The target is acyl carrier protein from Algibacter.

Target sequence: MNDIILKYIKEDLLNNEIEDDFDDSEDLLGGGILDSLGMVQLIAFVENEFKIQVGPEDMIIENFMTVGHIVNYIKGK

Starting antibody Fv, numbered sequentially along each chain: VH: EVQLVESGGGLVQPGGSLRLSCAASGFTFNYDFIHWVRQAPGKGLEWVGAIWLYSGKTNYADSVKGRFTISADTSKNTAYLQMNSLRAEDTAVYYCARTDFSHVVLSIDYWGQGTLVTVSS VL: DIQMTQSPSSLSASVGDRVTITCRASQVKTVLVAWYQQKPGKAPKLLIYANSRLQSGVPSRFSGSGSGTDFTLTISSLQPEDFATYYCQQERRRLYTFGQGTKVEIK

Structure prediction before any mutation:
């Protein structure tokens, strides 16, 4: 799961334009990797790729702050 | 009710320093972005910078980088704007404002009433 | 970085008029835009976020539209309390930029 999500962020949202690599512990929104639009697009990707629904009550930073948090959220579904 | 109250504004000479405070209540002071936005007399809004309360990470507009520092004390529900090397063009009403970061869709949804900083000889 | 250019800088309108304010982002094809209302001596108030989503408690006569680099705030039937200055705002990589403002005055 980590590699699929990391690949999507790096290739599709950032267009391979980030100079340094990052792992599943990097703060996506607070660290400036993604903006709000990028986070919304990432959530839509996660829903389609992993066949889950992210309700409004789950669109909180504790579930989506890092790729690691996202993977843990998916596993709890 | 969400409230943000700025304080610490006043008259200061060019080259001087001033620290503004933003006292927060009515929300959990741990995940939100706290912004500083200023408005010179008769002019538009200018974003100054922000702090993400969870990590302490900050971002600044180019116009204030190296001169202004944003910090927060979560135990006091207070954010700060330390302004150094002040210039006449820094004269403005300074607002603190919050982005509700409890959700991943960001918005600046609550604003304080502002505090006036005047930089003049 | 992204500059936000509003048009017009000011306008005069009568109660009941349809008012349209535009905002253009300089270089980014896709952004999320918010719109704020500010009355004299008051703090700004959020009206619209994420291009077209209405903030809770904001009257439905306010609407936002647009995509890419061009965005519009519309007031479908101007009311006396709508005479104010309006700002667009974008966020990219945790940097925030306001448009220069549009003052809406009573005719």
């Amino acid at each position: 799961m980590n590699d699929i999500i990391l690949k999507y962020i790096k290739e599709d949202l950032l267009n391979n334009e980030i100079e340094d690599d990052f792992d599943d512990s990097e703060d996506l929104l607070g660290g400036g990797i993604l903006d709000s639009l990028g986070m919304v697009q990432l959530i839509a990707f996660v829903e389609n790729e992993f066949k889950i629904q992210v309700g409004p009550e789950d669109m909180i930073i504790e579930n989506f702050m890092t790729v690691g948090h996202i993977v843990n959220y998916i596993k709890g579904k | 009710e969400v409230q943000l109250v700025e304080s610490g504004g006043g008259l200061v000479q060019p080259g001087g320093s001033l620290r503004l405070s933003c006292a927060a209540s009515g929300f959990t002071f741990n995940y939100d972005f706290i912004h500083w936005v200023r408005q010179a007399p008769g002019k538009g809004l200018e974003w100054v910078g922000a702090i993400w309360l969870y990590s302490g990470k900050t971002n600044y507009a180019d116009s204030v980088k190296g001169r202004f520092t944003i910090s927060a004390d979560t135990s006091k529900n207070t954010a700060y704007l330390q302004m150094n090397s002040l210039r006449a063009e820094d004269t403005a009403v300074y607002y603190c404002a919050r982005t509700d970061f409890s959700h991943v869709v960001l918005s600046i949804d609550y604003w304080g009433q502002g505090t006036l900083v005047t930089v003049s000889s | 970085d992204i500059q936000m250019t509003q048009s017009p800088s000011s306008l005069s309108a009568s109660v009941g008029d349809r008012v349209t304010i535009t905002c253009r982002a300089s270089q980014v094809k896709t952004v999320l835009v918010a719109w704020y209302q500010q009355k004299p001596g008051k703090a700004p108030k959020l009206l619209i976020y994420a291009n077209s989503r209405l903030q809770s408690g904001v009257p439905s006569r306010f609407s936002g539209s647009g995509s890419g680099t061009d965005f519009t705030l519309t007031i479908s039937s101007l009311q006396p309390e709508d005479f104010a200055t309006y700002y667009c705002q974008q966020e990219r990589r945790r940097l925030y930029t306001f448009g220069q403002g549009t003052k809406v005055e009573i005719k």

None of these binders has been made or tested, so all structures and binding effects are predictions.

## Mutant 1: VH 101 and 102

With isoleucine in place of VH Phe101 and alanine in place of VH Ser102, the binder is predicted to bind much as before. Isoleucine only grazes target Leu29 and Ile61, where the ring packed, while alanine keeps the main-chain hydrogen bond to target Ile61. A new bond from VL Arg94 to the target Leu29 backbone may compensate. The starting design stays.

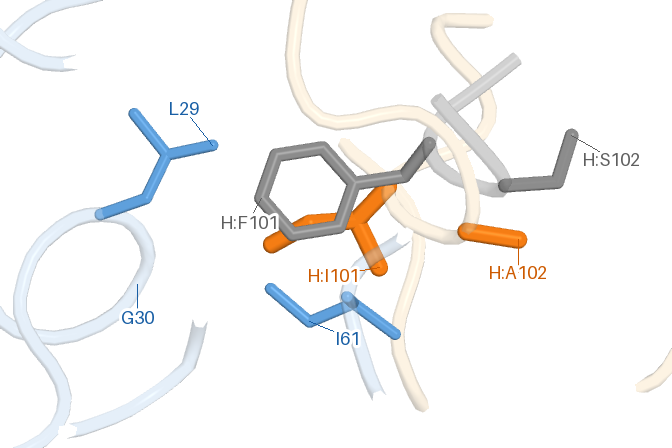
Isoleucine in place of VH Phe101 and alanine in place of VH Ser102 (old gray, new orange), beside target Leu29, Gly30 and Ile61 (blue). The close-ups each come from a single predicted structure, whose polar contacts are dashed; only those that persist from model to model count as bonds in the text.

## Mutant 2: VH 52, 101 and 103

After putting tyrosine in place of both VH Trp52 and VH Phe101, and glycine in place of VH His103, predicted affinity is higher. Both tyrosines preserve the earlier packing and hydrogen-bond to target Asp27, and Tyr101 also bonds to the target Gly30 backbone. Position 103 remains in light contact, while VH Val104 loses its main-chain bond to target Met59. Hydroxyls meeting a carboxylate plausibly explain the gain, though no edit is isolated. All three are carried forward.

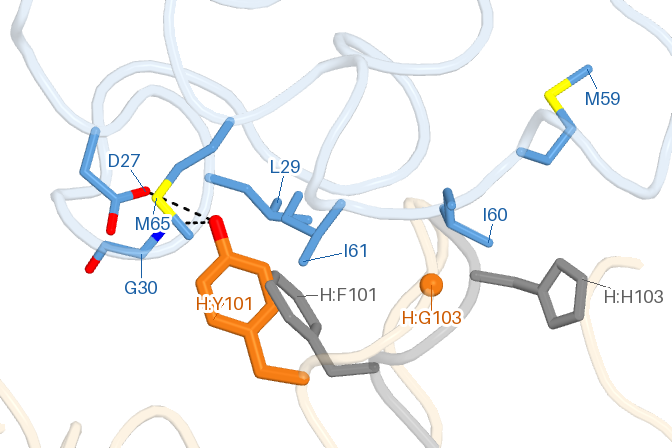
Tyrosine in place of VH Phe101 and glycine in place of VH His103, near target Asp27, Gly30 and Ile61.

## Mutant 3: VH 31 and 106, VL 32

The model says phenylalanine in place of both VH Tyr31 and VH Leu106, with tyrosine in place of VL Leu32, greatly weakens the interface. The original residues rest against target Met65, Leu29 and Ser36/Leu37, respectively. The mutant cannot be placed reliably, so crowding by the larger rings is only a guess. The edits are dropped.

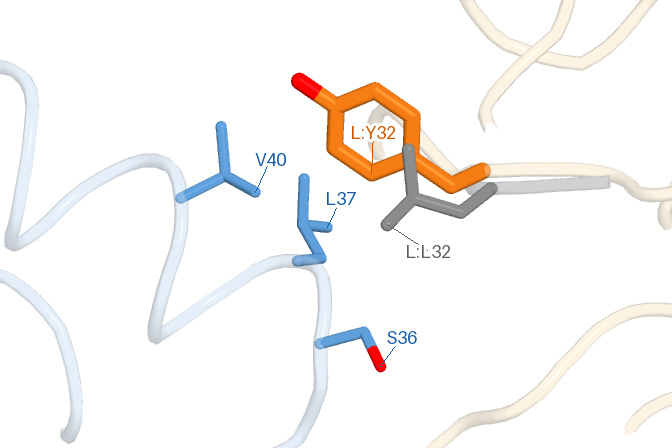
Tyrosine in place of VL Leu32, near target Ser36, Leu37 and Val40.

## Mutant 4: VH 53

With proline in place of VH Leu53, the binder is expected to bind about as before. Neither residue holds a steady target contact. New packing by VH Phe33 and Lys57 may offset losses, including the VH Tyr52 bond to target Asp27. Leucine stays.

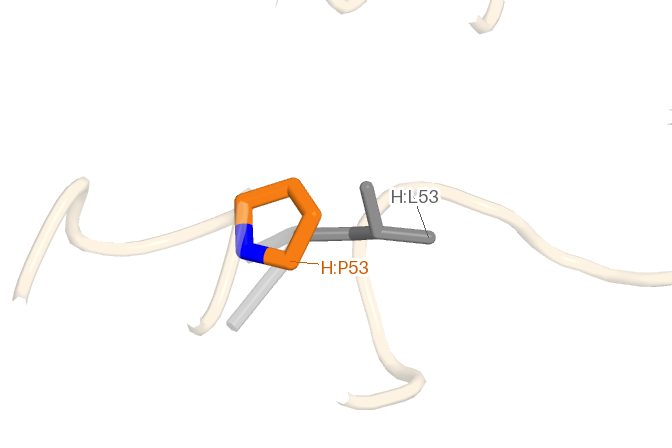
Proline in place of VH Leu53, with no target residue close enough to draw.

## Mutant 5: VH 106

The model says aspartate in place of VH Leu106 weakens the interface. The backbone bond to target Ser36 survives, but packing against target Leu29 disappears. A carboxylate is probably a poor partner for that hydrophobic side chain. Leucine stays.

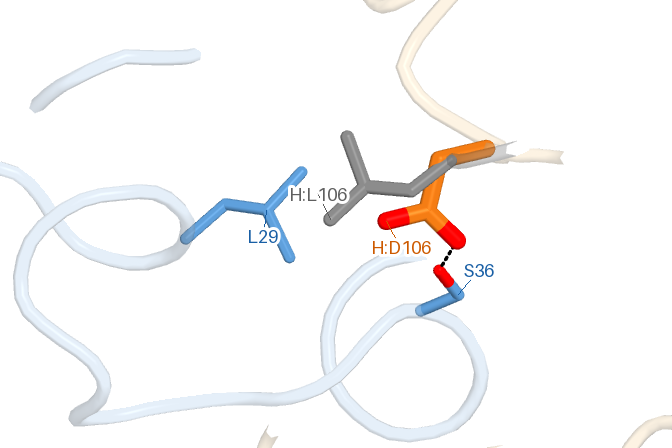
Aspartate in place of VH Leu106, near target Leu29 and Ser36.

## Mutant 6: VL 94

After putting asparagine in place of VL Arg94, computed affinity is higher. Asparagine gives up packing on target Leu29, keeps the bond to its backbone, and bonds to the backbone of target Gly32 instead of Leu34. VL Arg93 also reaches target Gly32, and a close approach of like charges between VL Glu91 and target Asp35 is relieved. The short amide may fit this glycine-rich loop better. The edit is carried forward.

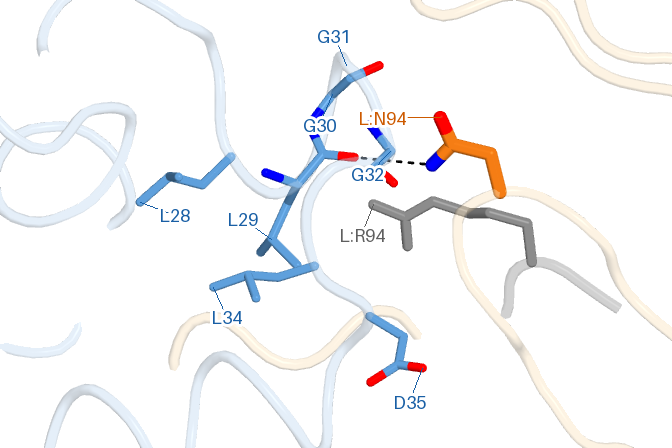
Asparagine in place of VL Arg94, near target Leu29, Gly32 and Leu34.

## Mutant 7: VL 29

With arginine in place of VL Lys29, predicted binding is about unchanged. A salt bridge to target Glu17 gives way to a glancing contact with target Leu13, suggesting that the bridge contributes little. Lysine stays.

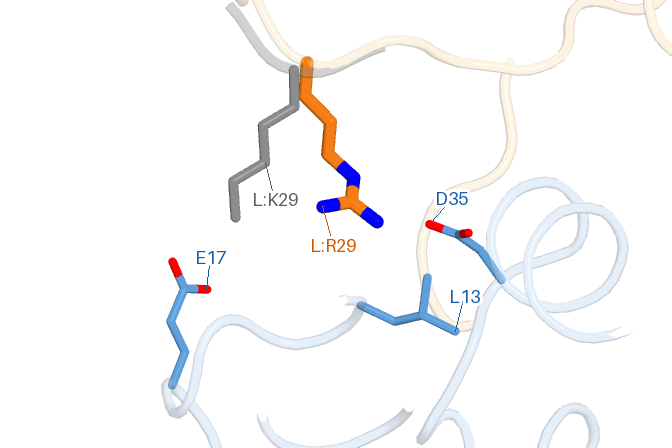
Arginine in place of VL Lys29, near target Leu13, Glu17 and Asp35.

## Mutant 8: VH 31 and 105

After putting aspartate in place of VH Tyr31 and isoleucine in place of VH Val105, modelled affinity is higher. Position 31 loses its packing on target Met65, while isoleucine lies against target Ser36 as valine did. These contacts do not explain the gain, and neither edit is tried alone. Both are carried forward.

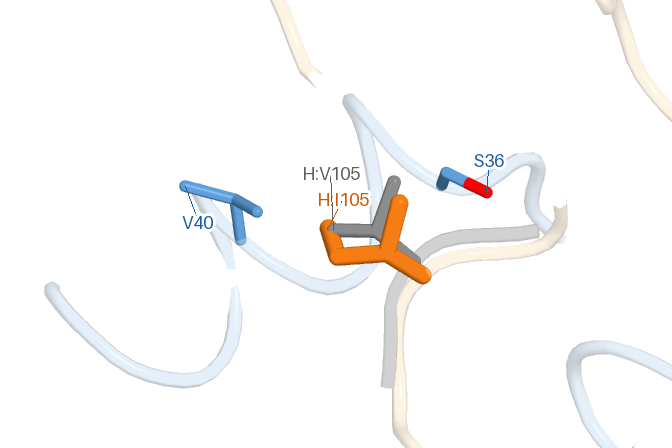
Isoleucine in place of VH Val105, near target Ser36 and Val40.

## Mutant 9: VH 106, VL 93

The model says asparagine in place of VH Leu106, with proline in place of VL Arg93, severely weakens the interface. No dependable pose emerges. In the best design so far, the leucine packs against target Leu29, and the arginine bonds to the backbone of target Gly32 and Ile33. Losing either hydrophobic bulk or hydrogen-bond donors could be responsible. Neither edit is kept.

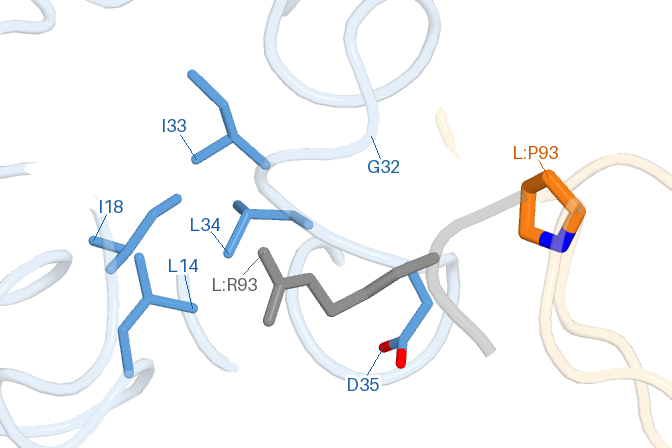
Proline in place of VL Arg93, overlaid on the earlier pose near target Gly32, Ile33 and Asp35.

## Mutant 10: VH 33 and 102

With histidine in place of VH Phe33 and isoleucine in place of VH Ser102, the binder is predicted to bind far less tightly. Beforehand, the phenylalanine covers target Gly30 and the serine pairs backbones with target Ile61. A polar ring or a branched side chain might disturb these contacts, but the new pose is too uncertain to tell. Both edits are dropped.

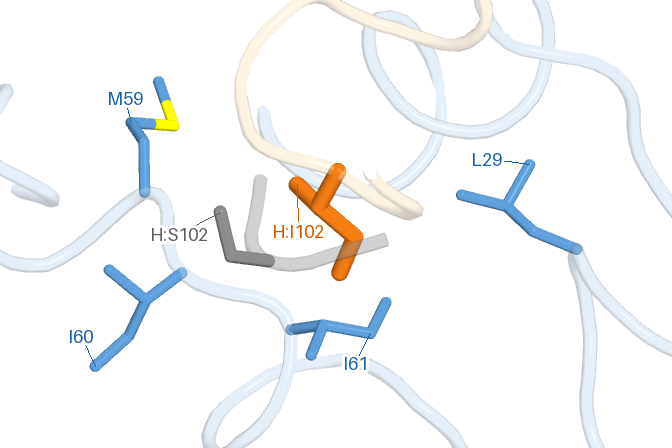
Isoleucine in place of VH Ser102, overlaid on the earlier pose near target Leu29, Ile60 and Ile61.

## Mutant 11: VH 101 and 106, VL 31

After putting tryptophan in place of VH Tyr101, valine in place of VH Leu106 and leucine in place of VL Val31, predicted affinity is much lower. Tryptophan lacks tyrosine's hydroxyl for target Asp27, and valine may fall short of target Leu29. VL Val31 only brushes target Leu37 to begin with. Without a trustworthy pose, the cause remains open. None is kept.

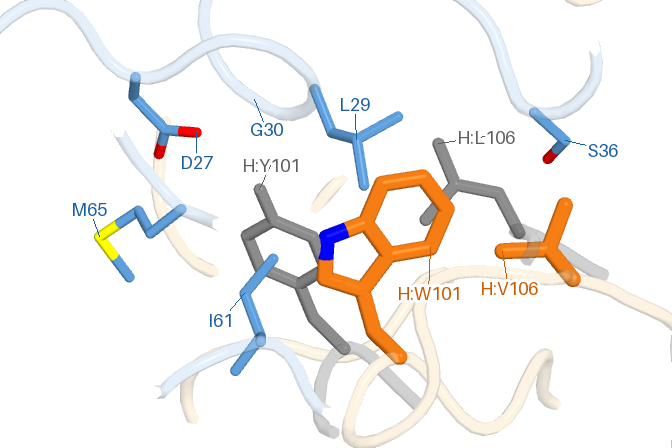
Tryptophan in place of VH Tyr101 and valine in place of VH Leu106, near target Asp27, Leu29 and Ser36.

## Mutant 12: VH 57, VL 30

The model says arginine in place of VH Lys57, with glutamate in place of VL Thr30, leaves the interface about as strong. Arginine still packs against target Gly31 and adds a bond to the target Gly30 backbone. Glutamate only skims target Leu37, where threonine packed, and VL Glu91 and Arg93 lose hydrogen bonds. Gains and losses seem to cancel, and neither edit is kept.

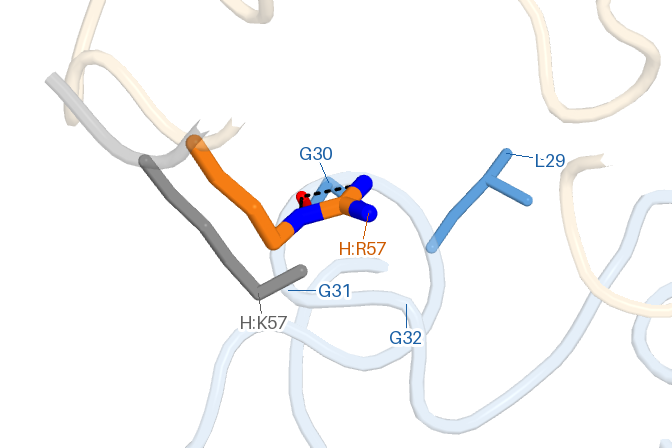
Arginine in place of VH Lys57, near target Gly30 and Gly31.

## Mutant 13: VL 93

With isoleucine in place of VL Arg93, the binder is expected to bind far more weakly. Isoleucine keeps packing against target Asp35 and adds target Leu29, but the backbone bonds to target Gly32 and Ile33 vanish. VH Val104 also loses packing on target Ile43 and Ile60. Hydrophobic contact apparently cannot replace a positively charged donor beside this acidic loop. Arginine stays.

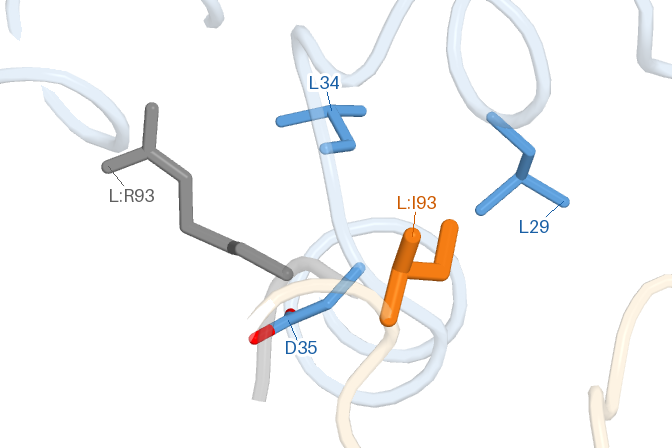
Isoleucine in place of VL Arg93, with the old binder overlaid on the new pose, near target Leu29, Leu34 and Asp35.

## Mutant 14: VL 92

After putting histidine in place of VL Arg92, computed affinity is lower. Both residues scarcely reach target Asp35, so the cost may be indirect: VL Arg93 stops packing against that aspartate, and VL Asn94 loses its bond to the target Leu29 backbone. Reduced positive charge could also matter. The edit is dropped.

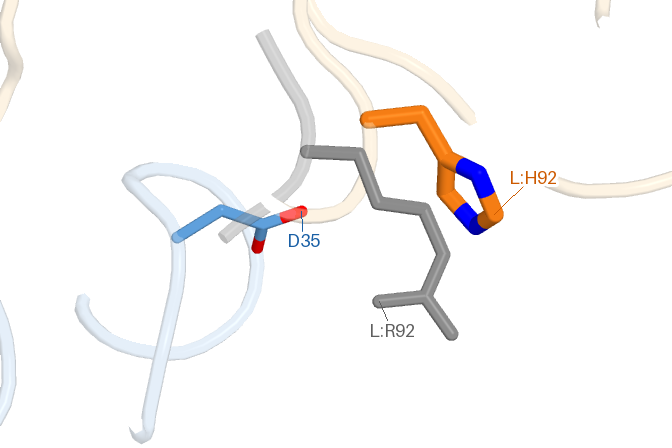
Histidine in place of VL Arg92, near target Asp35.

## Mutant 15: VH 33, VL 92

The model says leucine in place of VH Phe33, with serine in place of VL Arg92, sharply weakens the interface. Leucine loses the ring's contact with target Gly30, and VH Tyr52 lets go of target Asp27. Serine, like arginine, only grazes target Asp35, but lacks the charge. Either edit could contribute, and neither is kept.

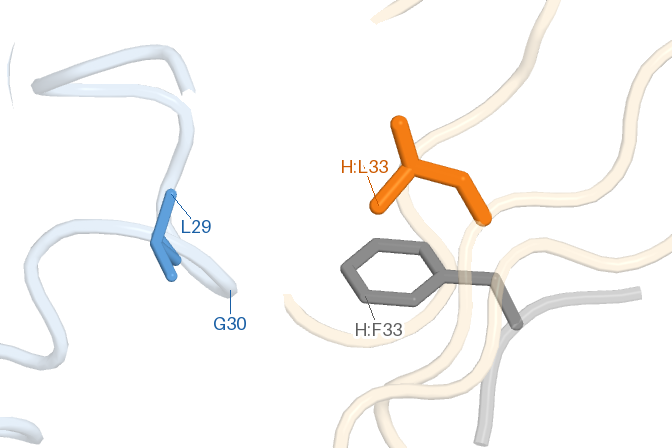
Leucine in place of VH Phe33, near target Leu29 and Gly30.

## What the target wants

The best design overall combines mutants 2, 6 and 8. It has a confidently modelled interface and is predicted to bind far better than the start.

Final sequence: VH: EVQLVESGGGLVQPGGSLRLSCAASGFTFNDDFIHWVRQAPGKGLEWVGAIYLYSGKTNYADSVKGRFTISADTSKNTAYLQMNSLRAEDTAVYYCARTDYSGVILSIDYWGQGTLVTVSS VL: DIQMTQSPSSLSASVGDRVTITCRASQVKTVLVAWYQQKPGKAPKLLIYANSRLQSGVPSRFSGSGSGTDFTLTISSLQPEDFATYYCQQERRNLYTFGQGTKVEIK

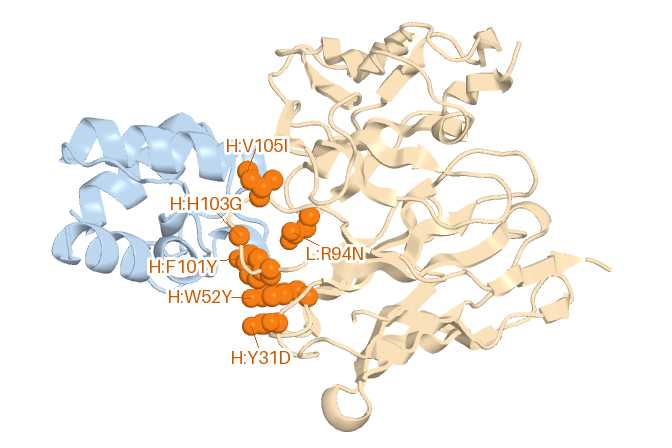
The final complex, with the target pale blue, the binder pale orange and side chains that differ from the start as orange spheres.

In VH, the predictions favor tyrosines at 52 and 101, which pack over target Gly30 and bond to target Asp27, with Phe33 alongside. VH Ser102 pairs backbones with target Ile61. Aliphatic side chains suit VH 104, against target Met39, Ile43, Met59, Ile60 and Phe64, and VH 106, where leucine meets target Leu29. VH Asp31, Gly103 and Ile105 belong to favored combinations, but their separate value is unknown.

In VL, the predictions favor hydrogen-bond donors facing the backbone of the target's glycine-rich loop: arginine at 93 and the shorter asparagine at 94, with Arg92 retained beside them. VL Glu91 bonds to target Ser36, while VL Thr30 and Leu32 cover target Leu37.

The edits most clearly disfavored, each tried alone, are aspartate at VH 106, isoleucine at VL 93 and histidine at VL 92. Replacing VH Phe33, or putting phenylalanine, asparagine or valine at VH 106, also looks risky, although that evidence comes only from combined edits.